The target is a plasmid stabilization protein from Pseudomonadota.

Target sequence: MPHLTFAVSAQRDLDRLRRFLLEKNPLAAKRATQAIKMHTSALTTAPEMGRPSDTIAGVRELLVPFGDAGYIVRYGYNERRDEVFILRVWHQKETGY

Starting antibody Fv, numbered sequentially along each chain: VH: QVQLVQSGAEVKKPGSSVKVSCKASGGSIDYFGISWVRQAPGQGLEWMGWIVSLHRIKNYAQKFQGRVIITADESSNTAYMELNSLKSEDTAVYYCAKDLYDNTENVFEGLGTELGIWGQGTMVTVSS VL: DIVLTQTPLSLPVSLGDQASISCRSSQSIDDGHGEDELHWYLQKPGQSPKLLIYKTSNRASGVPDRFSGSGSGTDFTLKISRVEAEDLGVYFCSQTDINERITFGAGTKLELK

All structures and binding effects here are computed, not measured, and may be mistaken.

Predicted effect on affinity of heavy G110→E: essentially none. The glycine only grazes target S9, whereas glutamate rests against it and forms a salt bridge with target R12. An exposed charge pair may gain little over the water it displaces. The starting design remains the template.

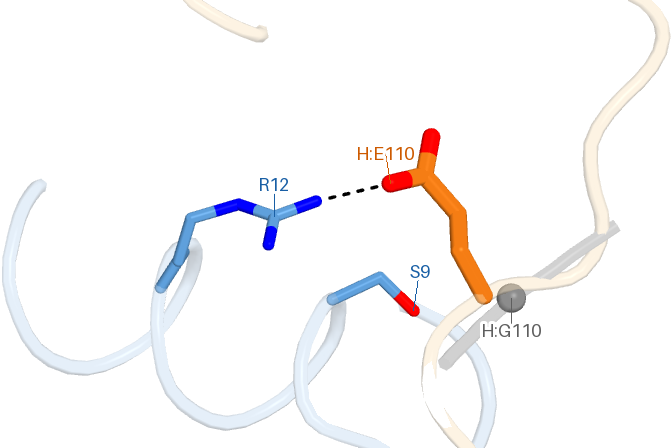
Heavy G110→E beside target S9 and R12, with the old side chain gray, the new one orange and target residues blue. Only one of the repeated predictions is pictured each time, with dashes for its possible hydrogen bonds; the text counts only contacts that most of the models share.

In our computational screen, heavy H55→F/light R101→H is predicted to weaken binding. In the template, heavy H55 lies against target F85 and light R101 against target T55. The candidate cannot be placed reliably, so neither change can be singled out. Both are dropped.

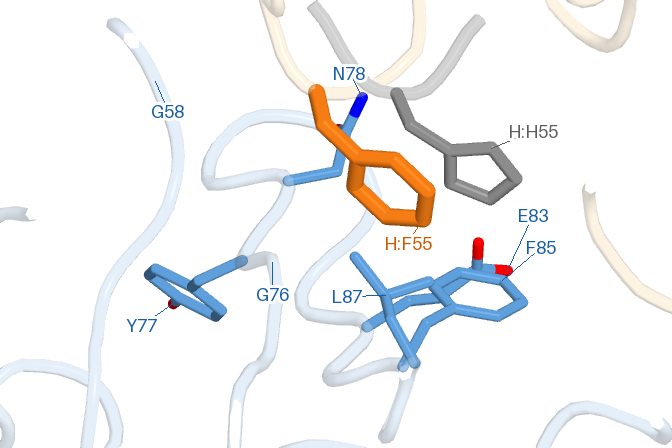
Heavy H55→F near target N78, E83 and F85.

Versus the template, light D31→W is expected to bind about equally well. A glancing contact with target R88 becomes one with target T95, and light H33 loses its packing on target W90. The large ring apparently finds little to bury itself against, and is not kept.

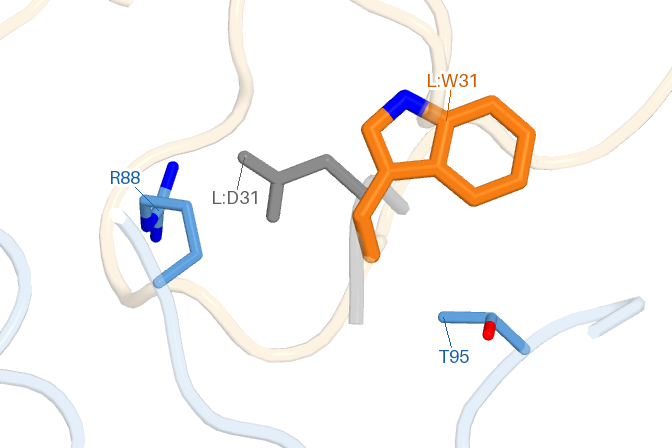
Light D31→W with target R88 and T95.

Heavy L54→I/light G32→D, compared with the template, produces looser predicted binding. Heavy L54 packs on target R81 and hydrogen-bonds through its backbone to target N78, while the light G32 backbone bonds to target R16. The candidate's pose is uncertain. Branching near the backbone or losing glycine's flexibility could disturb these bonds, and the template stays.

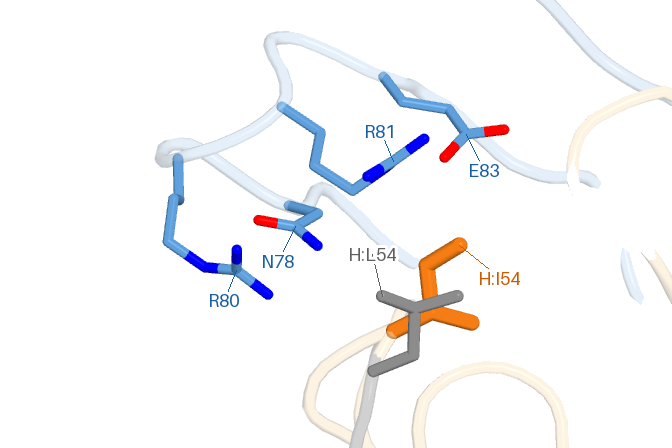
Heavy L54→I among target N78, R80, R81 and E83.

Expected effect on affinity of heavy L54→Y/light E100→Y: about neutral. Heavy Y54 keeps leucine's contacts and adds a hydrogen bond to target E83. Light Y100 trades a salt bridge with target R88 for packing on target I56, which light N99 now also meets. Light D31 takes over the bridge, while light H33 leaves target W90. Gains and losses may cancel, and neither change is kept.

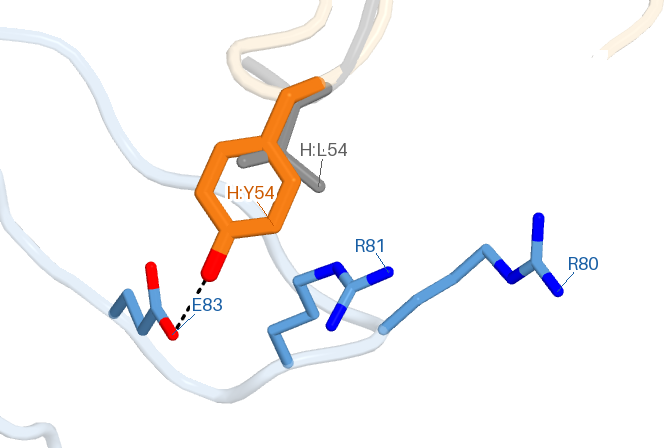
Heavy L54→Y with target R80, R81 and E83.

Our screen predicts that heavy N59→L/light N99→D weakens binding. Heavy N59 sits against target I56, and light N99 packs on target T55 and hydrogen-bonds to target R74. Leucine beside isoleucine and aspartate beside arginine look complementary, yet no dependable pose emerges to explain the loss. The template is unchanged.

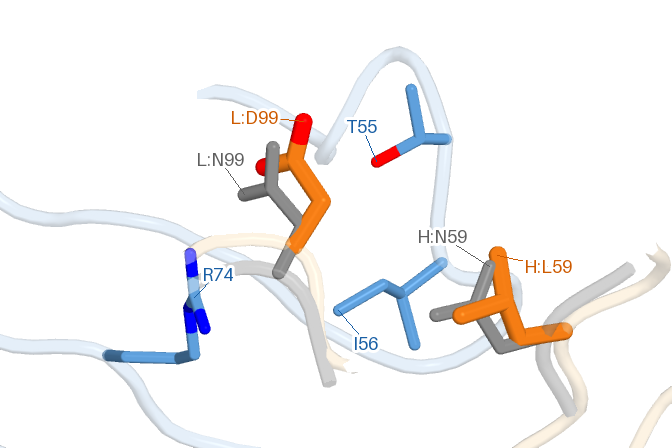
Light N99→D and heavy N59→L near target T55, I56 and R74.

Against the template, heavy L111→G is predicted to bind far worse. The leucine in this CDR-H3 position packs on target L87. Glycine removes that hydrophobic contact and may loosen the loop, plausibly why the complex no longer settles into a clear arrangement. Leucine stays.

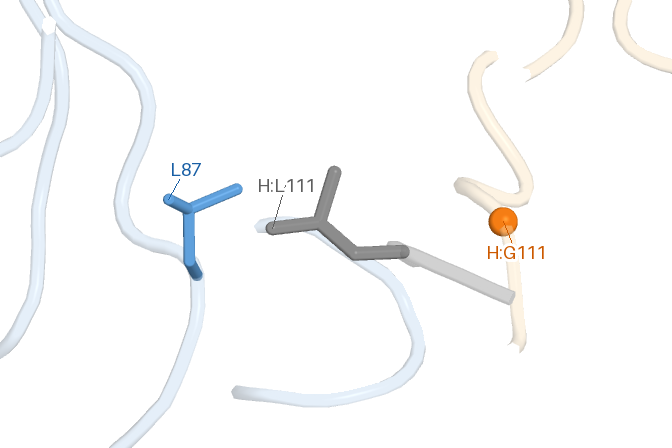
Heavy L111→G, laid onto the earlier design's pose, beside target L87.

Heavy F108→W produces looser modelled binding than the template. Phenylalanine packs on target A7 and L87 while pairing its backbone with target V8. Tryptophan's placement is unresolved, but its larger ring may not fit while preserving that pairing. The change is discarded.

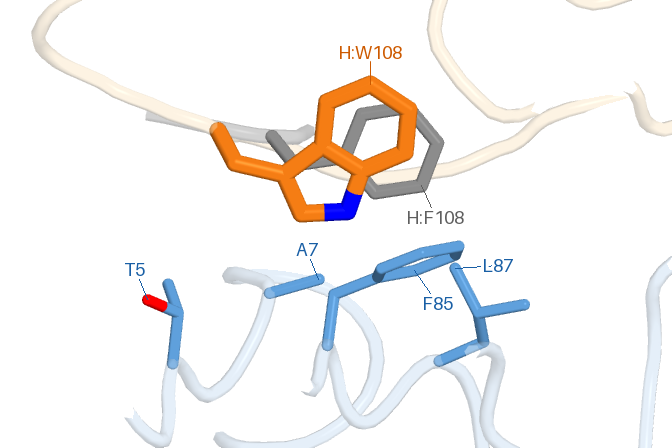
Heavy F108→W among target T5, A7, F85 and L87.

Predicted effect on affinity of heavy Y101→R/E105→P: beneficial. Heavy Y101 only brushes target R12, and heavy E105 has no lasting target contact. Neither replacement has one either, so contacts do not explain the gain, though the shape of CDR-H3 could matter. Both changes enter the template.

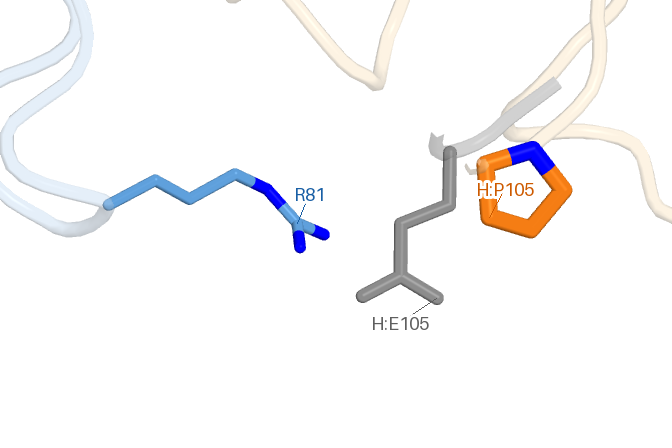
Heavy E105→P with target R81.

In the screen, heavy F108→R is predicted to weaken binding. Arginine retains the backbone bond to target V8 but gives up packing on target A7 and L87. Heavy E109 also loses its backbone bond to target S9, and light R101 leaves target T55. A flexible, charged side chain seems a poor match for this nonpolar patch, so phenylalanine stays.

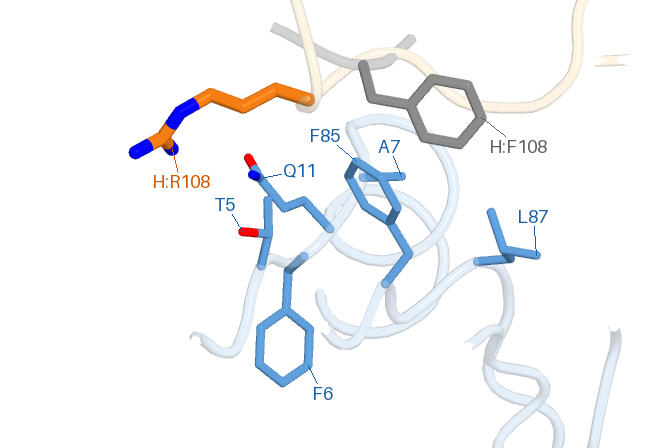
Heavy F108→R near target A7, F85 and L87.

Versus the template, heavy G110→T/light D30→N is expected to bind worse. Light N30 adds only a faint touch on target T95. Heavy T110 packs on target L87, but heavy L111 loses that contact, and the backbone bonds from heavy F108 and E109 to target V8 and S9 disappear. Since glutamate was tolerated at heavy 110, threonine's branching is a possible cause, though it is not tested alone. Neither change is kept.

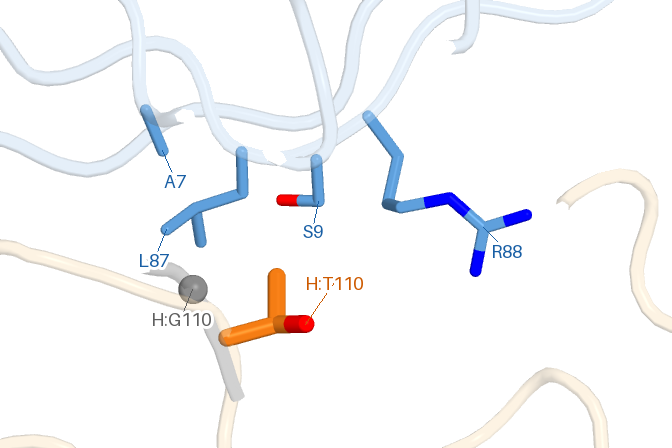
Heavy G110→T with target A7, S9, L87 and R88.

Heavy N59→R, compared with the template, produces much looser predicted binding. The compact asparagine lay against target I56 at the start, and with arginine no trustworthy pose is found. A long, charged side chain may crowd this target loop. Asparagine is retained.

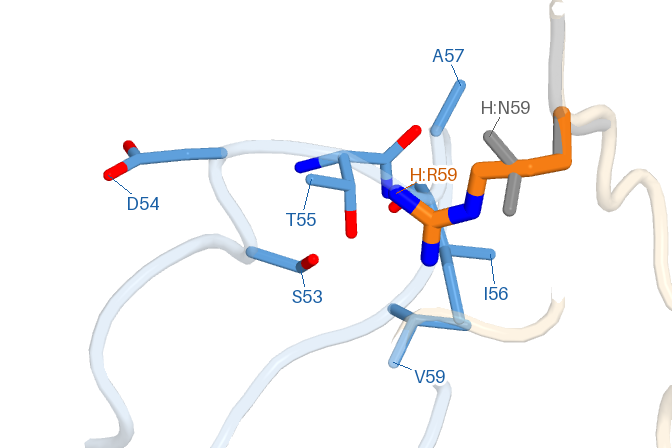
Heavy N59→R, laid onto the earlier design's pose, near target T55, I56 and A57.

Computed effect on affinity of heavy I57→L: beneficial. Isoleucine packs on target V59 and F85, whereas leucine holds F85 and shifts to target G58. Moving the branch away from the backbone may improve the fit enough to outweigh a lost salt bridge between heavy E74 and target R80. Leucine joins the template.

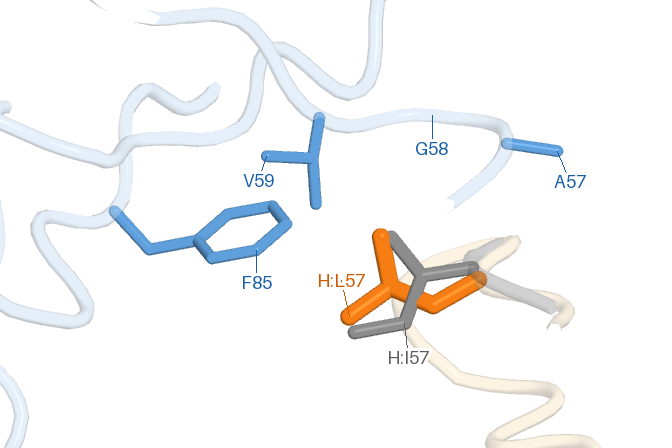
Heavy I57→L with target G58, V59 and F85.

Our screen predicts that heavy P105→E strengthens binding. Proline makes no stable contact, while the restored glutamate hydrogen-bonds through its backbone to target R81. Heavy H55 gains a bond to target N78, although heavy F108 leaves target F85 and light G32 loses its bond to target R16. This reversion becomes the template, and suggests that the earlier paired gain came from heavy Y101→R.

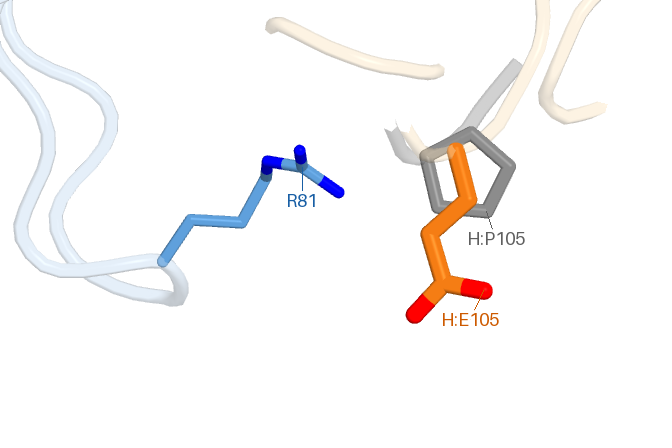
Heavy P105→E beside target R81.

Relative to the template, heavy L57→V/F108→L is predicted to bind far worse. Valine touches target G58 and V59 but no longer F85. Heavy L108 keeps the backbone bond to target V8, yet packs on target T5 and A7 instead of L87. Hydrogen bonds from heavy H55, E105 and E109 also vanish. Uncovering the target's hydrophobic patch probably hurts, though the blame cannot be divided. Both changes are dropped.

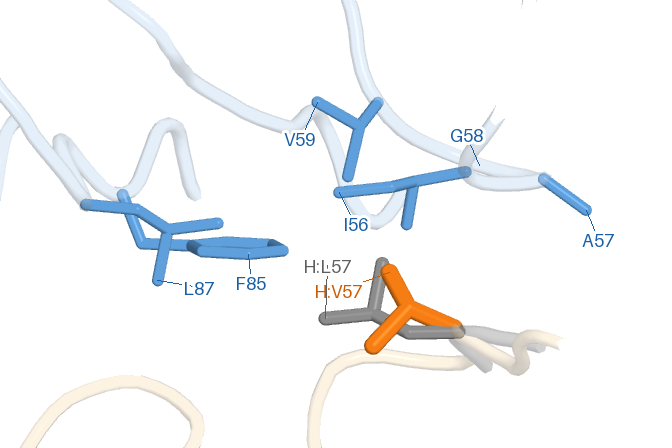
Heavy L57→V near target G58, V59 and F85.

Light H33→P produces much looser modelled binding than the template. Histidine hydrogen-bonds to target D13, R16 and R88, whereas proline, with no polar side chain, merely rests on R16. Heavy F108 regains target F85, but heavy H55 and E105 lose their bonds to target N78 and R81. The missing polar network is the likely cost, and histidine stays.

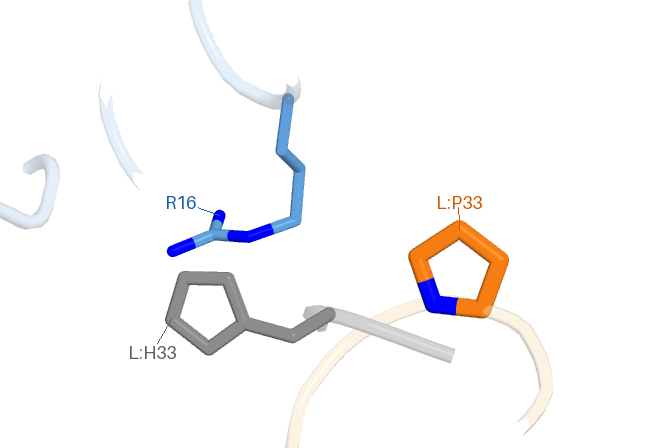
Light H33→P beside target R16, with the old binder laid onto the new pose.

The best design carries heavy I57→L/Y101→R. It is predicted to bind far better than the start, and its interface is modelled with confidence.

Final sequence: VH: QVQLVQSGAEVKKPGSSVKVSCKASGGSIDYFGISWVRQAPGQGLEWMGWIVSLHRLKNYAQKFQGRVIITADESSNTAYMELNSLKSEDTAVYYCAKDLRDNTENVFEGLGTELGIWGQGTMVTVSS VL: DIVLTQTPLSLPVSLGDQASISCRSSQSIDDGHGEDELHWYLQKPGQSPKLLIYKTSNRASGVPDRFSGSGSGTDFTLKISRVEAEDLGVYFCSQTDINERITFGAGTKLELK

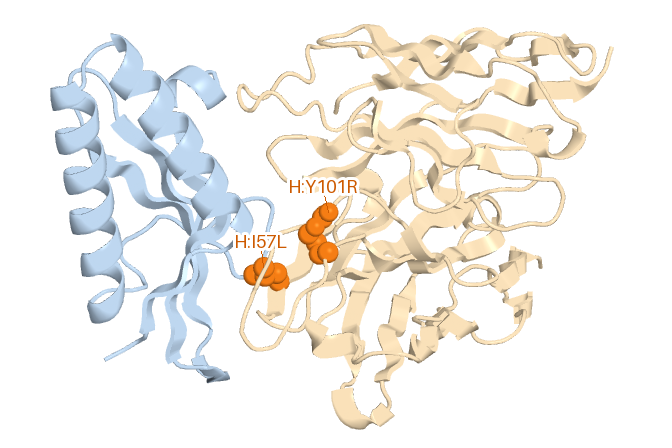
The final complex, with the target pale blue, the binder pale orange and side chains that differ from the start as orange spheres.

The predictions favor well-fitted hydrophobic cover for target F85 and L87: leucine at heavy 57 and 111, and phenylalanine at heavy 108. Around this patch, they favor keeping the backbone bonds from heavy F108 and E109 to target V8 and S9, heavy K58 to target A57, and heavy L54 and E105 to target N78 and R81. Arginine at heavy 101 appears to help indirectly.

On the polar side, the models favor histidine at light 33 for target D13, R16 and R88. The best design also keeps heavy H55 bonded to target N78 and light N99 to target R74, with heavy W50 on target I56 and light I98 on target W90.

The predictions argue against glycine at heavy 111, tryptophan or arginine at heavy 108, arginine at heavy 59 and proline at light 33. They also show little return from an added salt bridge at heavy 110 or extra bulk at light 31.